# Reading a minibinder's interface with a HicA toxin

The target was a bacterial HicA family toxin from a type II toxin-antitoxin system, or possibly one domain of it. The site ran across several of its strands and took in neighbouring loops and some helical surface.

Target sequence: MSVDKKFLKKLLSGLVDRNLRFEDLRKLLRDFGFQERIKGSHHIFFKSGIEEIINLQPLENGKAKPYQVKQVRNLILKYKLHKGVADV

Starting binder, 90 residues: NEPIKKGKAILEEKGRKVLVEFEYNRKTGEASVFIELPNGKTADISADSYDQAFDLKNVARDLFKEVFSSEEAVQLAKDFAIALIDVLDN

Computed backbone of the complex, before any changes:
């Protein structure tokens, strides 16, 4: 599976947090190797080597919550997950 | 008509147990959690809104690291998050 570079760039920009699709964010985490456990509307993501556990919930319109988008961006930057995707 | 939701969980990793008691005030949005670690140490952690309450899973993870390895603490925090969701959403 390959990471969607266009979506990743939008996410990292921080300019469109209100307008990112939940399913695109979900796929991004899976492509970075996160495991997923689902409880009701909550999607809980975790990965070996990463201390943080991420909770995602979709809004009714299928968008991600901006608060959770920000948490995912910060996690990607902290662990430099985007470095494995760039022009390699 | 009960604004306070309560729940209890026993989390377990490699035979060691963590006791957790959740309280969530639906009127104010405040969540609080009492945690007892296997070594008998206790902690109270809290959040003041529904969305912020999910951050408690990572606070709890850091507390679990006092007794458990980092990998074990993450596993316990996953189970903590599931139990927390039950209290907040039901």
């Amino acid at each position: 599976m390959s990471v969607d570079k266009k979506f990743l760039k939008k996410l990292l920009s921080g300019l469109v947090d209100r307008n990112l699709r939940f399913e695109d964010l979900r796929k991004l985490l899976r492509d970075f190797g996160f495991q997923e456990r689902i409880k009701g509307s909550h999607h809980i993501f975790f990965k070996s080597g990463i201390e943080e556990i991420i909770n995602l919930q979709p809004l009714e319109n299928g968008k991600a919550k901006p608060y959770q988008v920000k948490q995912v961006r910060n996690l990607i930057l902290k662990y430099k997950l985007h470095k494995g995707v760039a022009d390699v | 008509n009960e604004p306070i939701k309560k729940g209890k969980a026993i989390l377990e990793e490699k035979g060691r147990k963590v006791l957790v008691e959740f309280e969530y005030n639906r009127k104010t949005g405040e969540a609080s959690v009492f945690i007892e670690l296997p070594n008998g140490k206790t902690a109270d952690i809290s959040a003041d809104s529904y969305d912020q309450a999910f951050d408690l899973k990572n606070v709890a993870r850091d507390l679990f690291k006092e007794v458990f390895s980092s990998e074990e603490a993450v596993q316990l925090a996953k189970d903590f998050a599931i139990a927390l969701i039950d209290v907040l959403d039901n």

All structures and binding outcomes here were computed, and none was checked by experiment. Each step made one swap in the incumbent, the best design up to that point. The starting binder could not be placed reliably on the target.

## 1. D55I

D55I, in the binder's first helix, sent predicted binding down relative to the start. Neither version settled into a trustworthy pose, so contacts could not explain the drop.

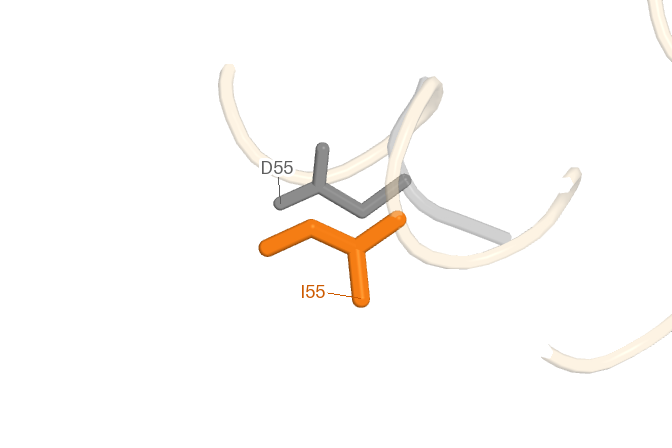
D55I, with the old binder overlaid on the new pose, the old side chain gray and the new one orange; target residues, blue in close-ups, were too distant to draw. These views use one predicted model apiece and draw its polar contacts as dashes; the text counts only contacts that most of the models share.

## 2. K78L

K78L, in the second helix, left a much stronger predicted binder, which became the incumbent. The complex now had a well-defined pose, with the leucine against target F46 and I53. That hydrophobic patch presumably suited leucine better than a charged lysine.

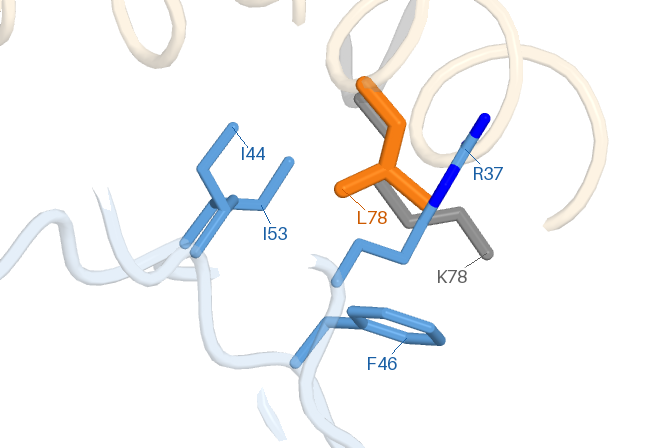
K78L with target R37, I44, F46 and I53.

## 3. K57Y

The modelled affinity of K57Y came out far behind the incumbent's. The first-helix lysine had lain against target I53 and I54 and hydrogen-bonded to the I53 backbone. Tyrosine kept only the I53 packing, and binder N58 also lost its bond to that backbone. The ring was probably too bulky here.

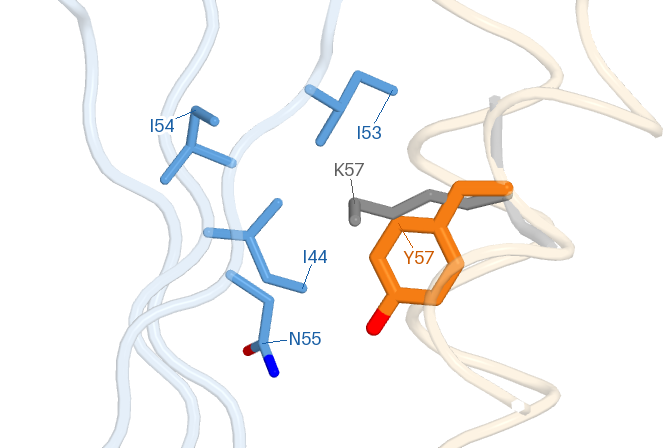
K57Y with target I44, I53, I54 and N55.

## 4. L78W

Prediction placed L78W far below the incumbent. Tryptophan still covered target F46 and I53 and also reached R37, but binder Y50 lost its hydrogen bond to target Q57. An oversized side chain may have changed how the whole binder sat.

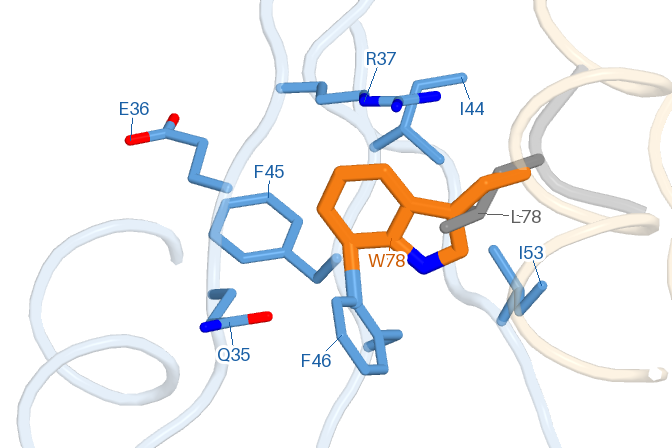
L78W among target residues including R37, I44, F46 and I53.

## 5. Q52G

With Q52G, engagement with the target was expected to be impaired. Glutamine and glycine both only grazed target Y67, so the contacts explained little. Glycine's flexibility may have destabilized the first helix.

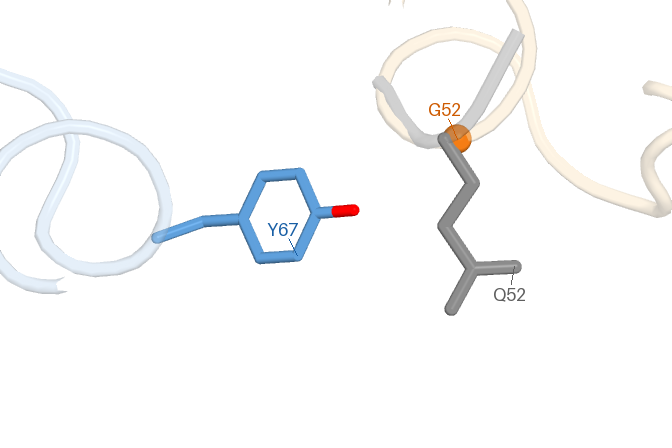
Q52G beside target Y67.

## 6. I82E

I82E moved computed binding up and was carried forward with L78. The second-helix isoleucine had rested on target K39 and I44. Glutamate gave up I44, kept K39 and formed a salt bridge with target R37, so an acid seemed to suit this basic stretch. Binder Q75 also gained a hydrogen bond to R37, and binder K57 reached target N55.

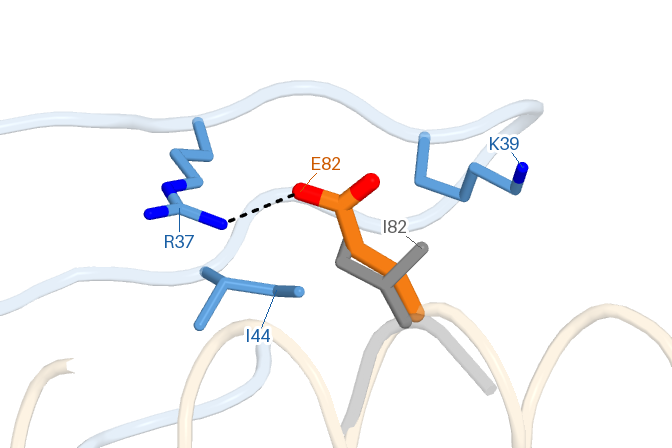
I82E with target R37, K39 and I44.

## 7. D89N

D89N made for a much weaker binder in the model. Near the end of the second helix, aspartate had hydrogen-bonded to target H42, which asparagine merely brushed. Binder Y50 lost its bond to target Q57, and binder K57 left target N55. With side-chain size almost unchanged, the carboxylate was probably what mattered.

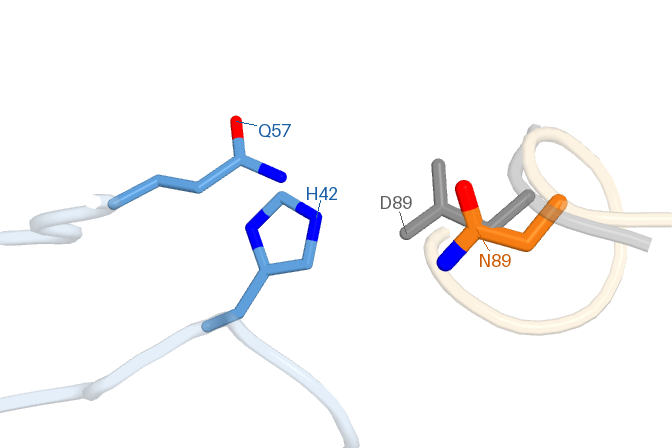
D89N with target H42 and Q57.

## 8. E82H

In predicted affinity, E82H trailed the incumbent. Histidine stayed against target K39 but lost the salt bridge to R37, again suggesting that negative charge helped here. Binder K57 and N58 also shed packing against target N55 and I53, respectively.

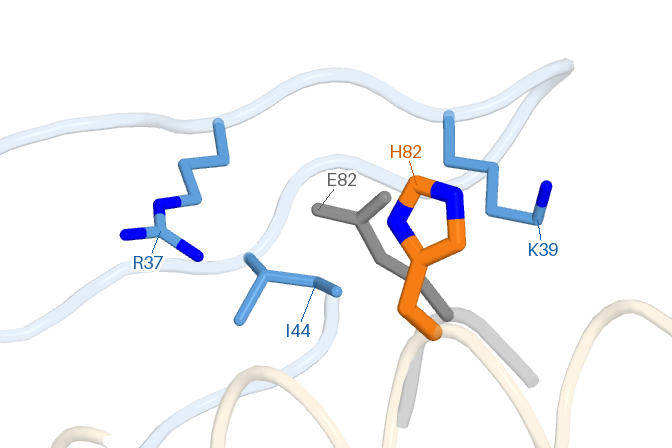
E82H with target R37, K39 and I44.

## 9. K57F

The calculation put K57F below the incumbent. Phenylalanine retained target N55 but gave up lysine's contacts with I53 and I54. New packing by binder N58 and I85 apparently did not compensate. Like tyrosine, this ring seemed a poor fit.

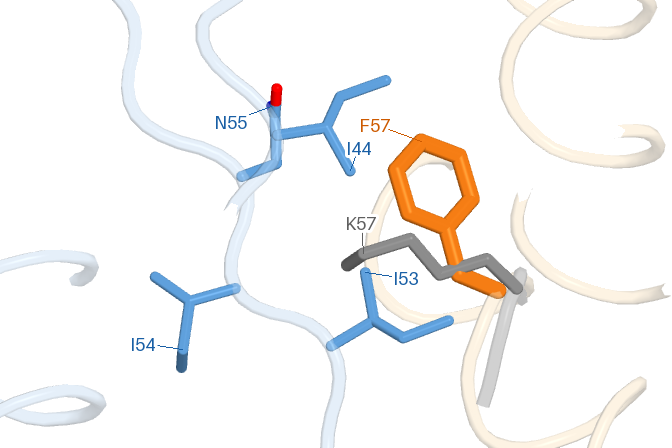
K57F with target I44, I53, I54 and N55.

## 10. R61I

Taking on R61I was predicted to impair engagement severely. The first-helix arginine had leaned on target E51 and hydrogen-bonded to its backbone, whereas isoleucine only skimmed target E51, E52 and I53. Binder Q52, K57 and N58 lost packing too. A short, nonpolar side chain may have been ill suited to this acidic loop.

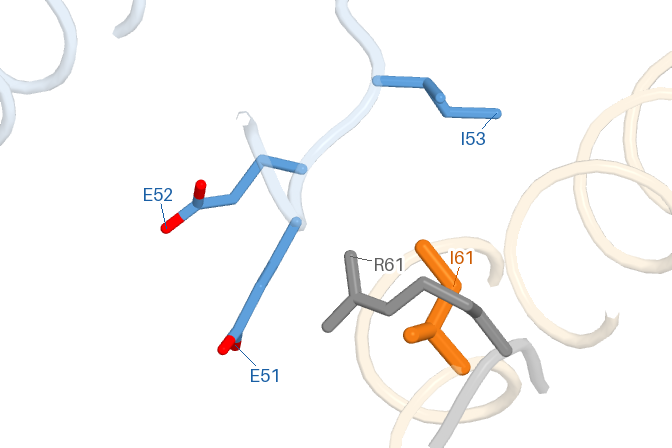
R61I with target E51, E52 and I53.

## 11. K57I

K57I raised predicted binding and joined L78 and E82 in the incumbent. Isoleucine touched only target I53, giving up lysine's backbone hydrogen bond and its packing against target I54 and N55. Meanwhile, binder N58 gained target E52, and binder I85 gained target I44. Phenylalanine had brought those same gains, so the advantage more plausibly lay in a compact aliphatic fit against I53.

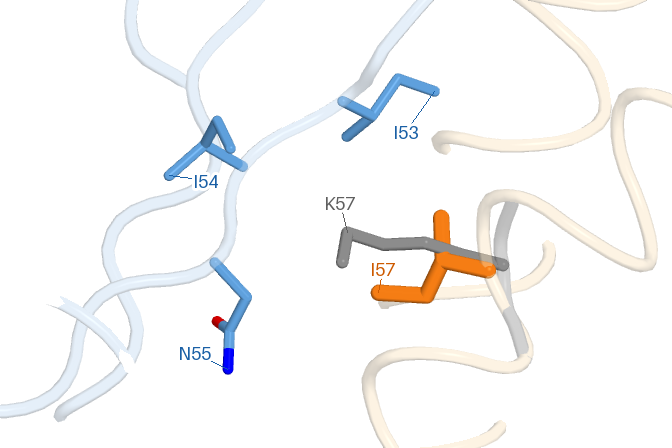
K57I with target I53, I54 and N55.

## 12. F54H

F54H left the design a far weaker predicted binder. Histidine met target H42 and N55, as phenylalanine had, but its first-helix neighbours Q52 and D55 stopped packing against target Y67. The larger, more hydrophobic ring may have helped seat this part of the helix.

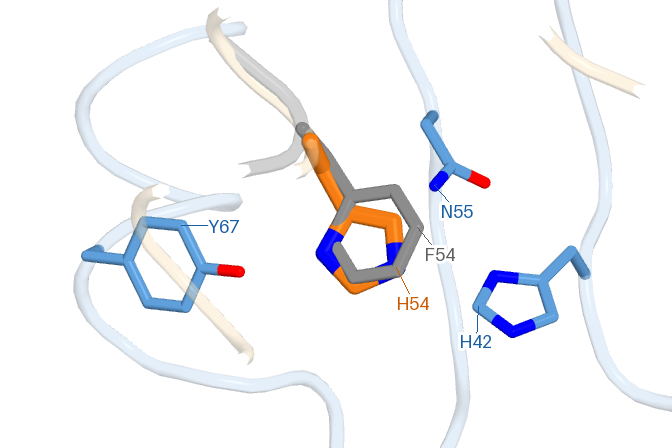
F54H with target H42, N55 and Y67.

## 13. R61E

The computed affinity of R61E came out about even, and the incumbent kept arginine. Glutamate traded the hydrogen bond and packing at target E51 for contact with target I53, while binder N58 lost target E52. Neither that bond nor the positive charge appeared essential, so isoleucine's problem here may have been its branching or lack of polarity.

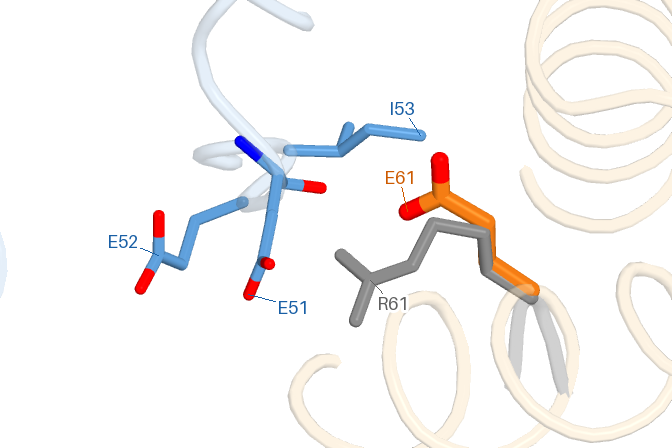
R61E with target E51, E52 and I53.

## 14. I85H

Modelling ranked I85H below the incumbent. On the second helix, histidine preserved isoleucine's contacts with target K39, H42 and I44 and added a hydrogen bond to target N55. However, binder Q52 and D55 lost their hold on target Y67, which bonded to binder D51 instead. That rearrangement may have cost more than the new bonds returned.

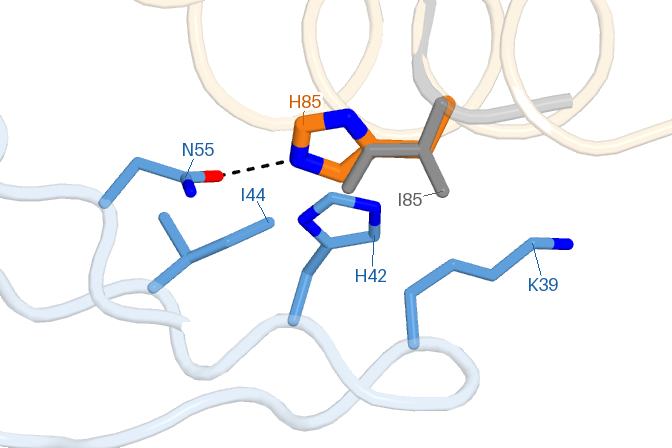
I85H with target K39, H42, I44 and N55.

## 15. Y50Q

With Y50Q, the binder was expected to engage less well than the incumbent. The first-helix tyrosine had hydrogen-bonded to target H42 and Q57, while glutamine found no lasting partner. It probably lacked the reach and rigidity of the ring.

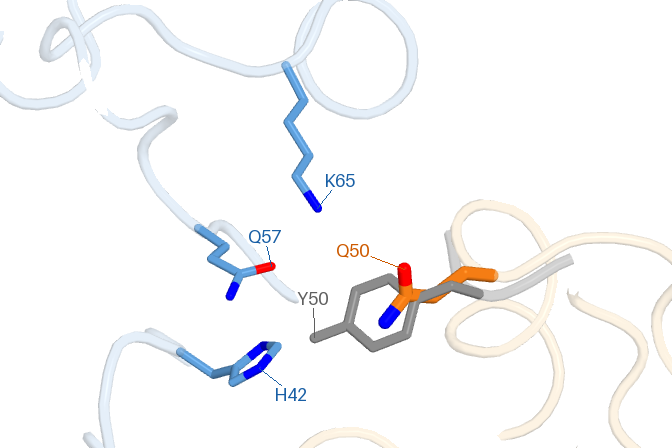
Y50Q with target H42, Q57 and K65.

## 16. L78E

L78E drove predicted binding sharply down. Leucine by now lay against target R37, F46 and I53. Glutamate kept the first two and made a salt bridge with R37, but lost I53. The ion pair apparently could not repay the cost of putting a charge on a hydrophobic patch.

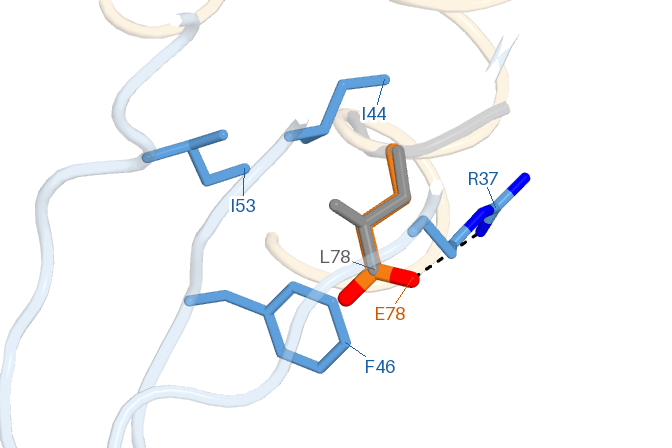
L78E with target R37, I44, F46 and I53.

## What the predictions favored

The best design came from step 11. It carried K78L, I82E and K57I, had a confidently modelled interface, and was predicted to bind far better than the start.

Final sequence: NEPIKKGKAILEEKGRKVLVEFEYNRKTGEASVFIELPNGKTADISADSYDQAFDLINVARDLFKEVFSSEEAVQLALDFAEALIDVLDN

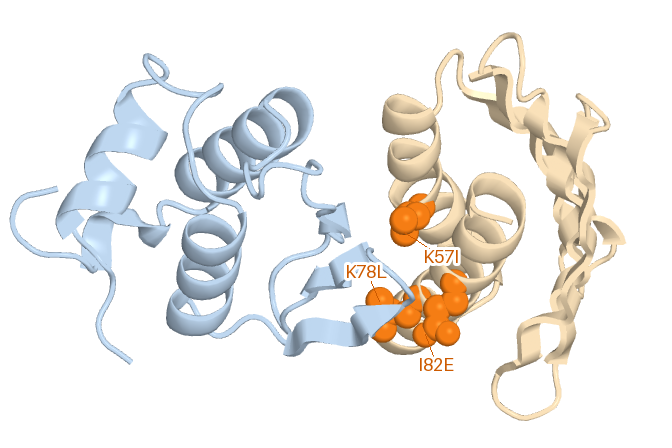
The whole final complex, with the target pale blue, the binder pale orange and side chains that differ from the start as orange spheres.

The predictions favored medium-sized aliphatic side chains in the middle of the interface: binder L78 on target F46 and I53, binder I57 on target I53, and binder I85 on target K39, H42 and I44. Aromatics were preferred at binder F54, against target H42 and N55, and at binder Y50, bonding to target H42 and Q57.

Around these, the models favored acids at binder E82, paired with target R37, and binder D89, bonded to target H42. Binder D51, D79 and D86 formed salt bridges with target K65, R37 and K39, respectively, though no swap tested them. Binder D55 hydrogen-bonded to target Y67 and Q71, and binder position 61 accepted either arginine or glutamate.

On the binder, the predictions argued against charge or great bulk at 78, aromatic rings at 57, isoleucine at 61, glycine at 52, glutamine at 50, histidine at 54 or 85, and loss of the acids at 82 and 89. An added hydrogen bond or salt bridge was no guarantee of better predicted binding when it displaced a well-fitted hydrophobic side chain.